Designing a minibinder for a thioredoxin family protein

The starting design is a helical minibinder of 92 residues that lays its fourth helix across a thioredoxin family protein from Bacillota, with its first and third helices supporting either side. All structures and binding effects described here are computed, and none has been measured.

Target: MKEITYFYLKGCPYCRKADVLIERLIGENPHFADIPITKIEESENPEIAESYDYYYVPCLWIGQEKLHEGAPTKEQMRKALERALEE

Starting design: QSLKELAERLFEAQQNGTFTEEMMREAEEMMEEMRRLAESGKISEEDRRKFEEQLELVQEYKAKAAADPLFEEVLANLFQLQRLILKILRKL

This is the structural model for those sequences.
Amino acid sequence: MKEITYFYLKGCPYCRKADVLIERLIGENPHFADIPITKIEESENPEIAESYDYYYVPCLWIGQEKLHEGAPTKEQMRKALERALEE
Amino acid sequence: QSLKELAERLFEAQQNGTFTEEMMREAEEMMEEMRRLAESGKISEEDRRKFEEQLELVQEYKAKAAADPLFEEVLANLFQLQRLILKILRKL
Repeated sequence: MKEITYFYLKGCPYCRKADVLIERLIGENPHFADIPITKIEESENPEIAESYDYYYVPCLWIGQEKLHEGAPTKEQMRKALERALEE
Repeated sequence: QSLKELAERLFEAQQNGTFTEEMMREAEEMMEEMRRLAESGKISEEDRRKFEEQLELVQEYKAKAAADPLFEEVLANLFQLQRLILKILRKL
């Protein structure tokens, strides 16, 4: 499985929605719980965040492959987690 | 007060949960000033398009929230817009 890098901001409403959706998806499929997710607060880590090309948080990556950017849906979060389980 | 300073102040208030109805009126001023900047040719075409797309979402949710200007979706999309504006202004 692959590691997800997850950029967020303090106070971001759509980041809170993504957190809730991911938690629900883990409850539905325990294999998602094995995925390493590194959460990076963008304003506390500006040099790291600036090395990635995105406009909106929440923003999810595997290496340099962007999985998601912006307002999340459950299906979008599921696809990101499924992508991390692939080879 | 500069556009960047206004945008920063309003963004901090939303991050800290201190955003008020008066600040919504200031956010409309911010949006109008940013619209003028986007039309001036000083920002990239991609940034202009992203700004215009997100601005439209904010306005759509404001129209739907006729009874409450601080409605949840308005604030969520305003957060996205405020972050985008600051990202664009940092490049200038």

On binder helix 4, F79 covers target L9, G11, C12 and P13, while A76, N77 and Q80 gather around target Y14. Further along, R83 forms a salt bridge with target E42, and L84 rests against target Y55 and Y56. Helix 3 meets the same tyrosine pair through E46, D47, K50 and Q54, and helix 1 reaches target K10 through Q15 and N16.

Each candidate is built from the reference, the best design so far, and compared with it. Edits are always in the binder, and target residues are identified as such.

The first candidate, K4E+A27G+Q54E+N77I, is predicted to impair binding. Isoleucine cannot keep the hydrogen bond from N77 to target Y14 and only grazes that ring, although E54 gains a hydrogen bond to target Y56. Positions 4 and 27 lie off the interface, but glycine could weaken helix 2, so the blame cannot be assigned.

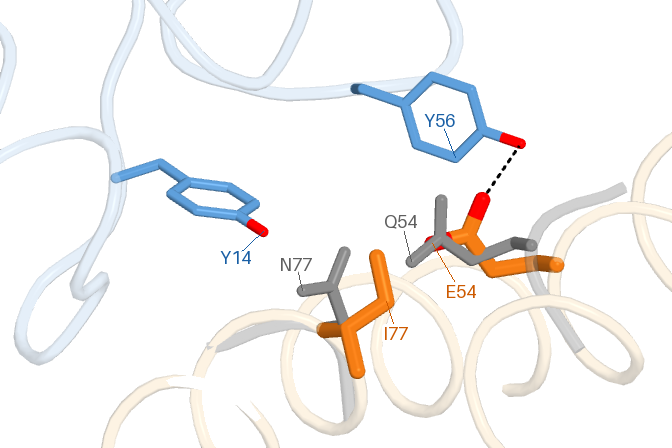
Q54E and N77I near target Y14 and Y56, with old side chains in gray, new ones in orange and target residues in blue. In every panel, a dashed line is a polar contact in that particular model; the text follows the consensus of the predictions, so the two can differ.

L84M is predicted to be very damaging. Methionine still lies against target Y55 and Y56, while binder K87 stops packing on target Y55. These small shifts hardly explain the penalty; perhaps branched leucine fits the rings better than a flexible chain does.

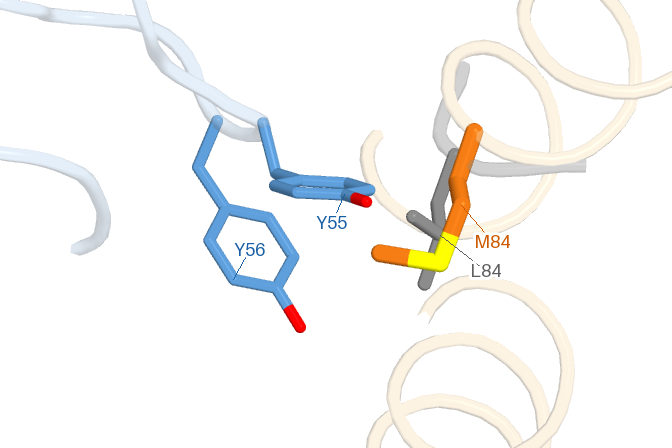
L84M beside target Y55 and Y56.

For L10F+N77I+Q80A+L84I, the predicted effect is strongly negative. No reliable placement of the binder emerges, so the new contacts are unknown. The edits disturb side chains that met target Y14, Y55 and Y56, and any of them could matter.

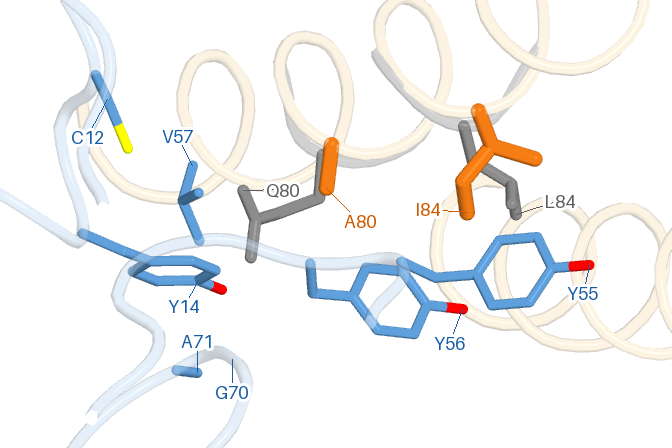
Q80A and L84I with target Y14, Y55, Y56 and V57.

L75M is predicted to be harmless, though it brings no clear gain. Leucine has no lasting target contact and methionine merely brushes target P13, consistent with a peripheral position. The reference stays as it is.

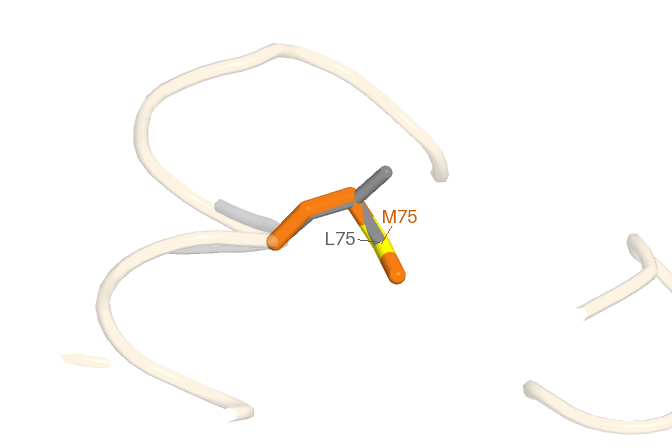
L75M, with no target residue near enough to be drawn.

E46L+D47T+F79W+R83Q is predicted to impair binding severely. The docking becomes uncertain. Glutamine lacks the charge that paired R83 with target E42, tryptophan may crowd the surface F79 covered, and both acids facing target Y55 are gone, leaving several possible causes.

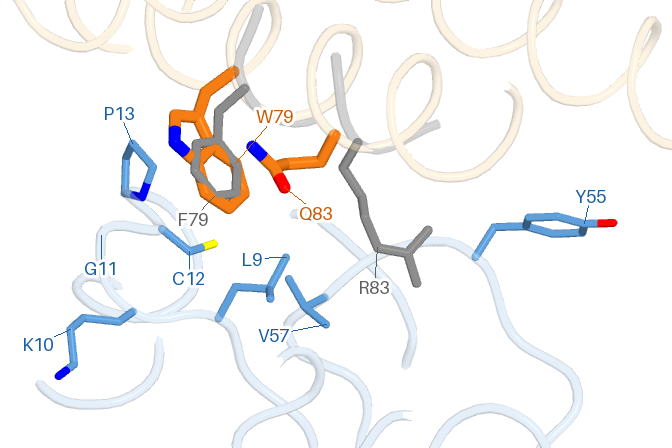
F79W and R83Q with target L9, K10, G11, C12, P13, Y55 and V57.

Q15M is predicted to be very harmful. The glutamine amide hydrogen-bonds to the backbone of target K10, whereas methionine only skims target K10 and G11. Exposed backbone offers polar partners, so losing that bond is a likely cause, despite new packing between binder R83 and target V57.

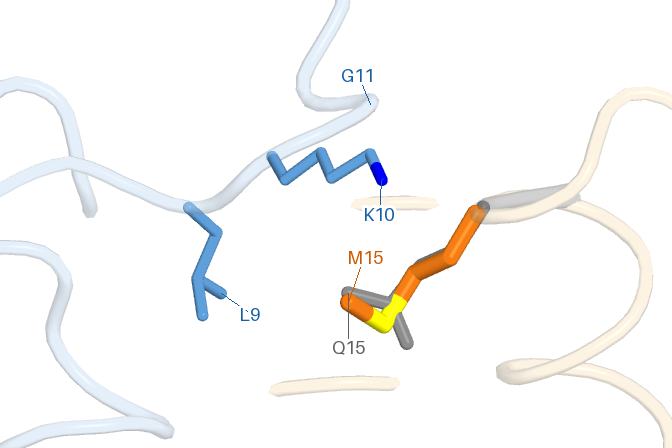
Q15M beside target L9, K10 and G11.

P69G+F71Y+Q80V+R90K is predicted to improve binding. Valine keeps the packing on target Y14 and Y56 while giving up glutamine's bond to the backbone of target V57. K90 forms a salt bridge with target E50 that arginine did not, and positions 69 and 71 stay off the interface. Binder E46, Q54 and L84 lose some tyrosine packing. The compact valine and new charge pair may outweigh this, but neither is tested alone. All four edits enter the reference.

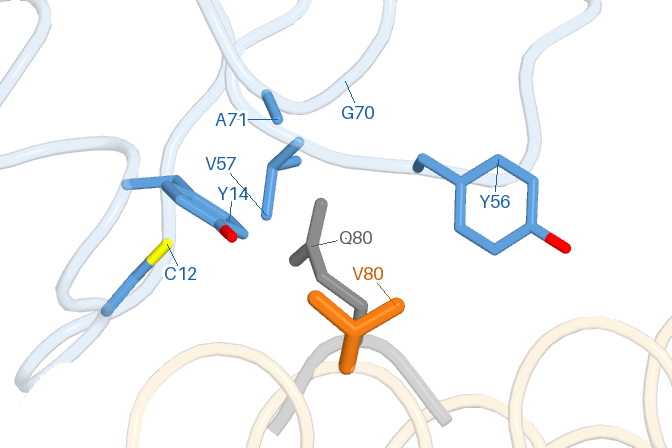
Q80V with target Y14, Y56 and V57.

With Q15K, the predicted effect is negative. Lysine makes only glancing contact with target K10, G11 and S43, and the hydrogen bonds from binder positions 15 and 16 to target K10 disappear. As with methionine, the missing backbone bond suggests that this spot needs the amide.

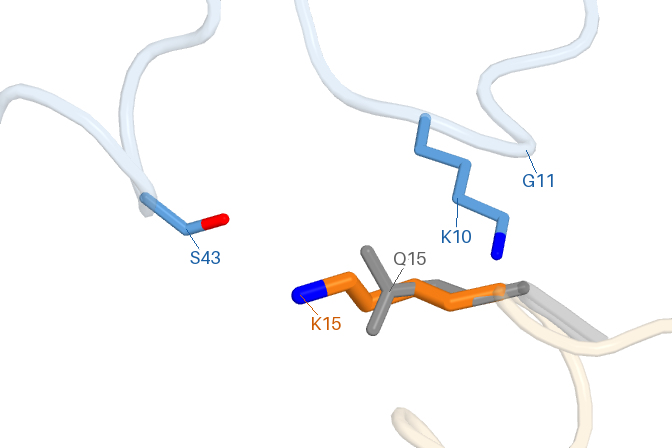
Q15K near target K10, G11 and S43.

K50W+V80Y is predicted to be highly damaging. The complex has no dependable arrangement. Both edits put large rings where the binder already meets target tyrosines, so crowding is plausible at either site.

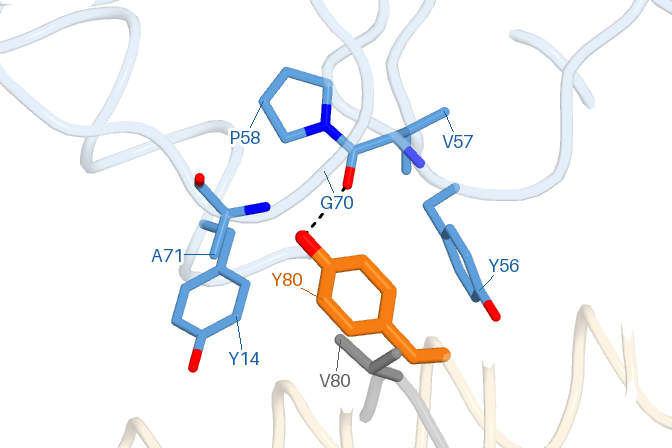
V80Y with target Y14, Y56, V57 and P58.

K50M is predicted to be tolerated, with binding essentially unchanged. Methionine extends the packing from target Y55 to target Y56, while binder K87 loses its packing on target Y55. The lysine's charge appears dispensable, but the edit is not kept.

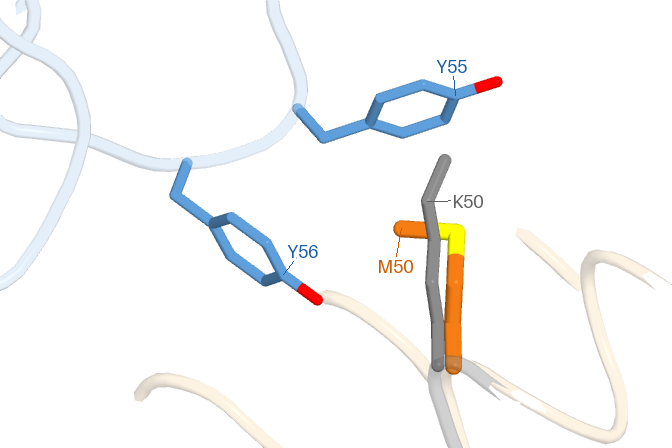
K50M beside target Y55 and Y56.

K50H is predicted to be advantageous. Histidine packs against target Y55 and Y56 and also hydrogen-bonds to the latter. Binder E46 and Q54 regain their tyrosine contacts, with Q54 adding a hydrogen bond, although K87 packing is again lost. Since methionine reaches both rings without benefit, a compact ring with polar atoms seems to be what helps. H50 joins the reference.

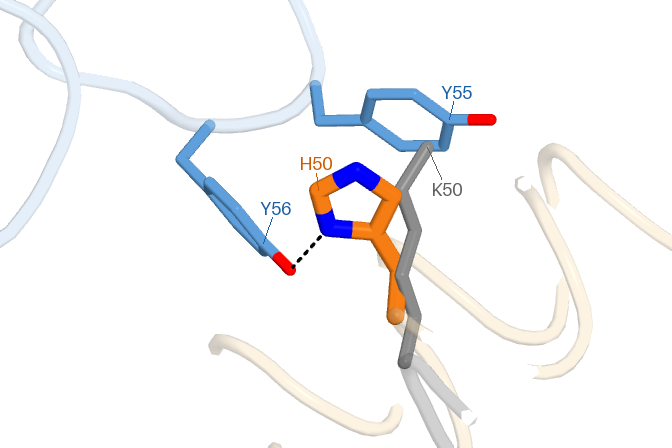
K50H beside target Y55 and Y56.

F11L+H50L+V80T+K91R is predicted to be harmful. Leucine at 50 keeps the packing but loses the hydrogen bond to target Y56, and the supporting contacts of binder E46 and Q54 vanish. The more polar T80 loses touch with target Y14. Positions 11 and 91 remain marginal, so the changes at 50 and 80 are the likelier causes.

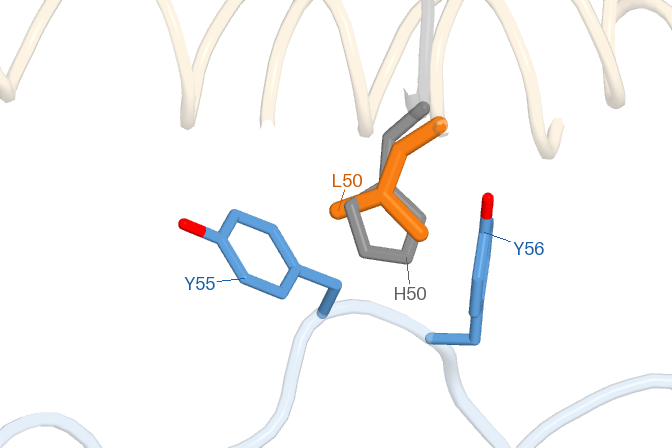
H50L beside target Y55 and Y56.

The predicted effect of K4E+E26D+A76Y+L84I is sharply negative. No trustworthy binding geometry is found. A76 sits against target P13 and Y14, where tyrosine may not fit, but the leucine at 84 is also replaced, and it has already proved sensitive.

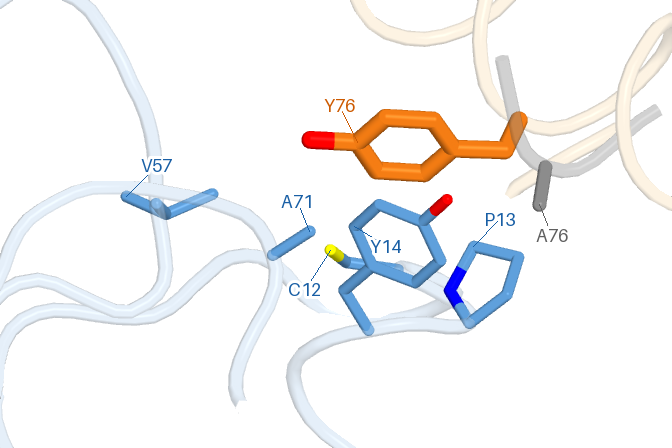
A76Y with target C12, P13 and Y14.

E46D+Q54G is predicted to impair binding greatly. The shorter D46 trades packing on target Y55 for a hydrogen bond. Glycine removes the contacts of position 54 with target Y56, and binder H50 loses its bond to that residue too. Glycine may also loosen helix 3, though the two edits cannot be separated.

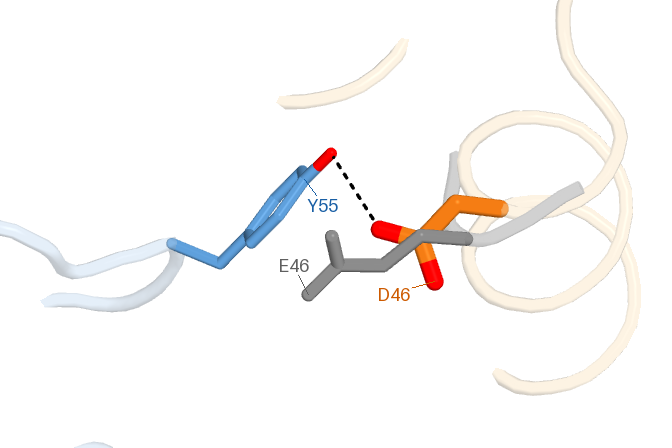
E46D beside target Y55.

D47E+F79M is predicted to do major harm to binding. The binder's position is left unresolved. Glutamate lengthens the side chain that hydrogen-bonded to target Y55, and methionine removes the flat ring covering the target's L9 to P13 stretch. Either could upset the fit.

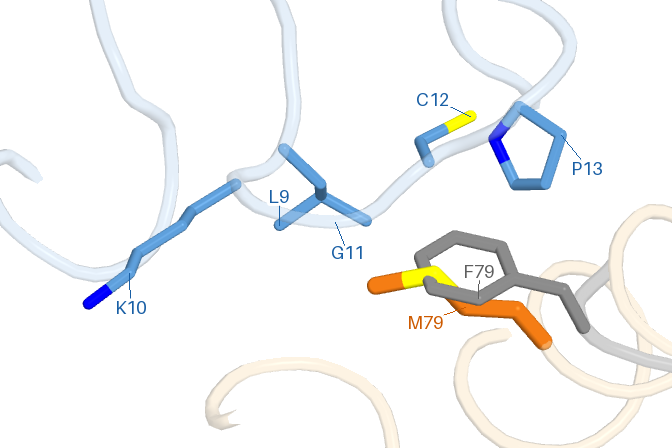
F79M with target L9, K10, G11, C12 and P13.

F11L+L75M is predicted to be helpful. L11, like the phenylalanine, scarcely reaches target L9, and M75 makes no stable target contact. The changes appear elsewhere: binder R83 and L84 gain packing on target Y56, and K87 bonds to the backbone of target Y54, while Q54 loses its hydrogen bond. Altered packing within the binder may seat helix 4 better. L75M alone made no clear difference to an earlier reference, which does not settle the credit here. Both edits are carried forward.

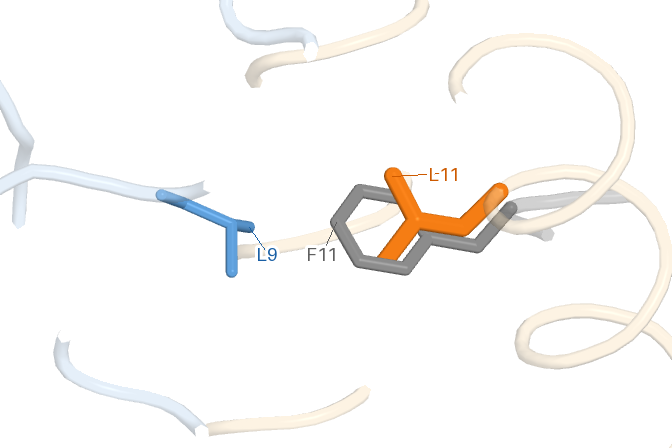
F11L near target L9.

D47V+N77V+R83I+K90Q is predicted to be severely damaging. The valines lose the hydrogen bonds to target Y55 and Y14, and Q90 loses the salt bridge to target E50. Of arginine's many contacts, I83 retains only packing on target L9. Binder K87 takes over the pairing with target E42, but this apparently cannot offset so much lost polar contact, along with the lost packing of binder L84.

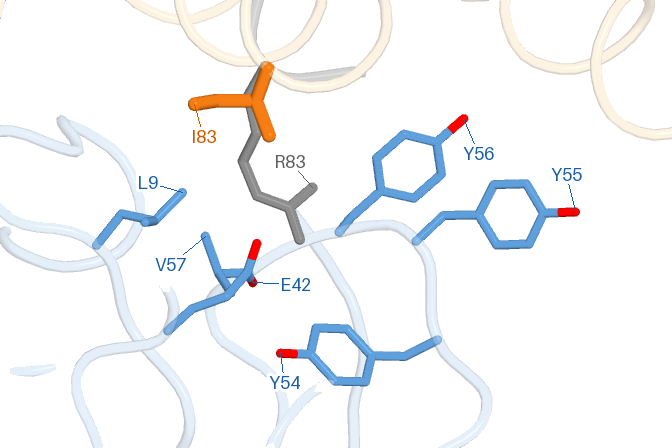
R83I with target L9, E42, Y54, Y55, Y56 and V57.

For E46D+D47E+Q54W+A76T, the predicted effect is large and negative. D46 gains a hydrogen bond to target Y55 as E47 loses one, and W54 packs and bonds with target Y56. T76 still meets target P13 and Y14, but binder N77 loses its hold on target Y14, possibly displaced by its larger neighbor. New contacts do not guarantee a better overall fit.

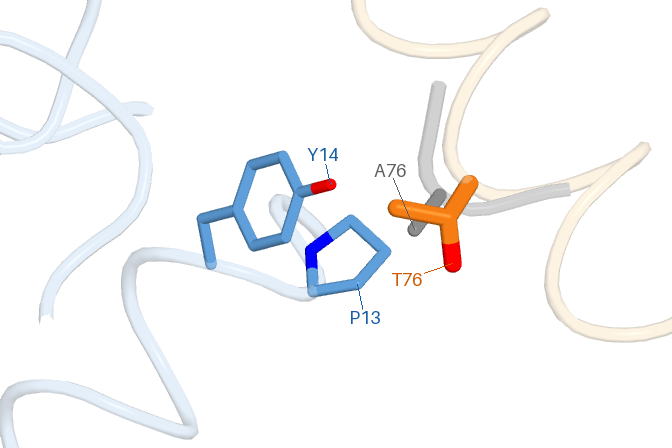
A76T beside target P13 and Y14.

The best design overall carries F11L+K50H+P69G+F71Y+L75M+Q80V+R90K. It is predicted to bind far better than the start, with a confidently modelled interface.

Final design: QSLKELAERLLEAQQNGTFTEEMMREAEEMMEEMRRLAESGKISEEDRRHFEEQLELVQEYKAKAAADGLYEEVMANLFVLQRLILKILKKL

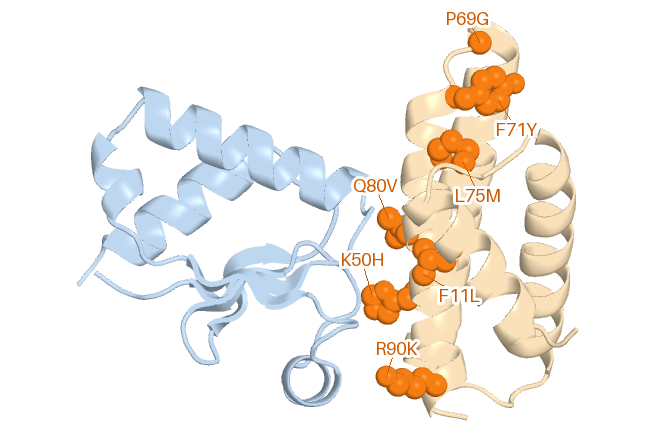
The final complex, with the target in pale blue, the binder in pale orange and side chains that differ from the start as orange spheres.

Against this target, the predictions favor close packing on exposed tyrosines, combined with well-placed polar bonds. The clearest evidence comes from single edits: binder position 15 favors glutamine for the backbone of target K10, while positions 50 and 84 favor histidine and leucine beside target Y55 and Y56.

Grouped edits give less certain support for the rest. They favor a small A76, a polar N77 and a compact, hydrophobic V80 around target Y14, with F79 covering the target's L9 to P13 stretch. Binder E46 and D47 suit target Y55, Q54 suits target Y56, and R83 and K90 supply positive charges for target E42 and E50. The predictions argue against bulky rings at 76 and 80, glycine at 54, and purely hydrophobic replacements for the side chains that hydrogen-bond to the target.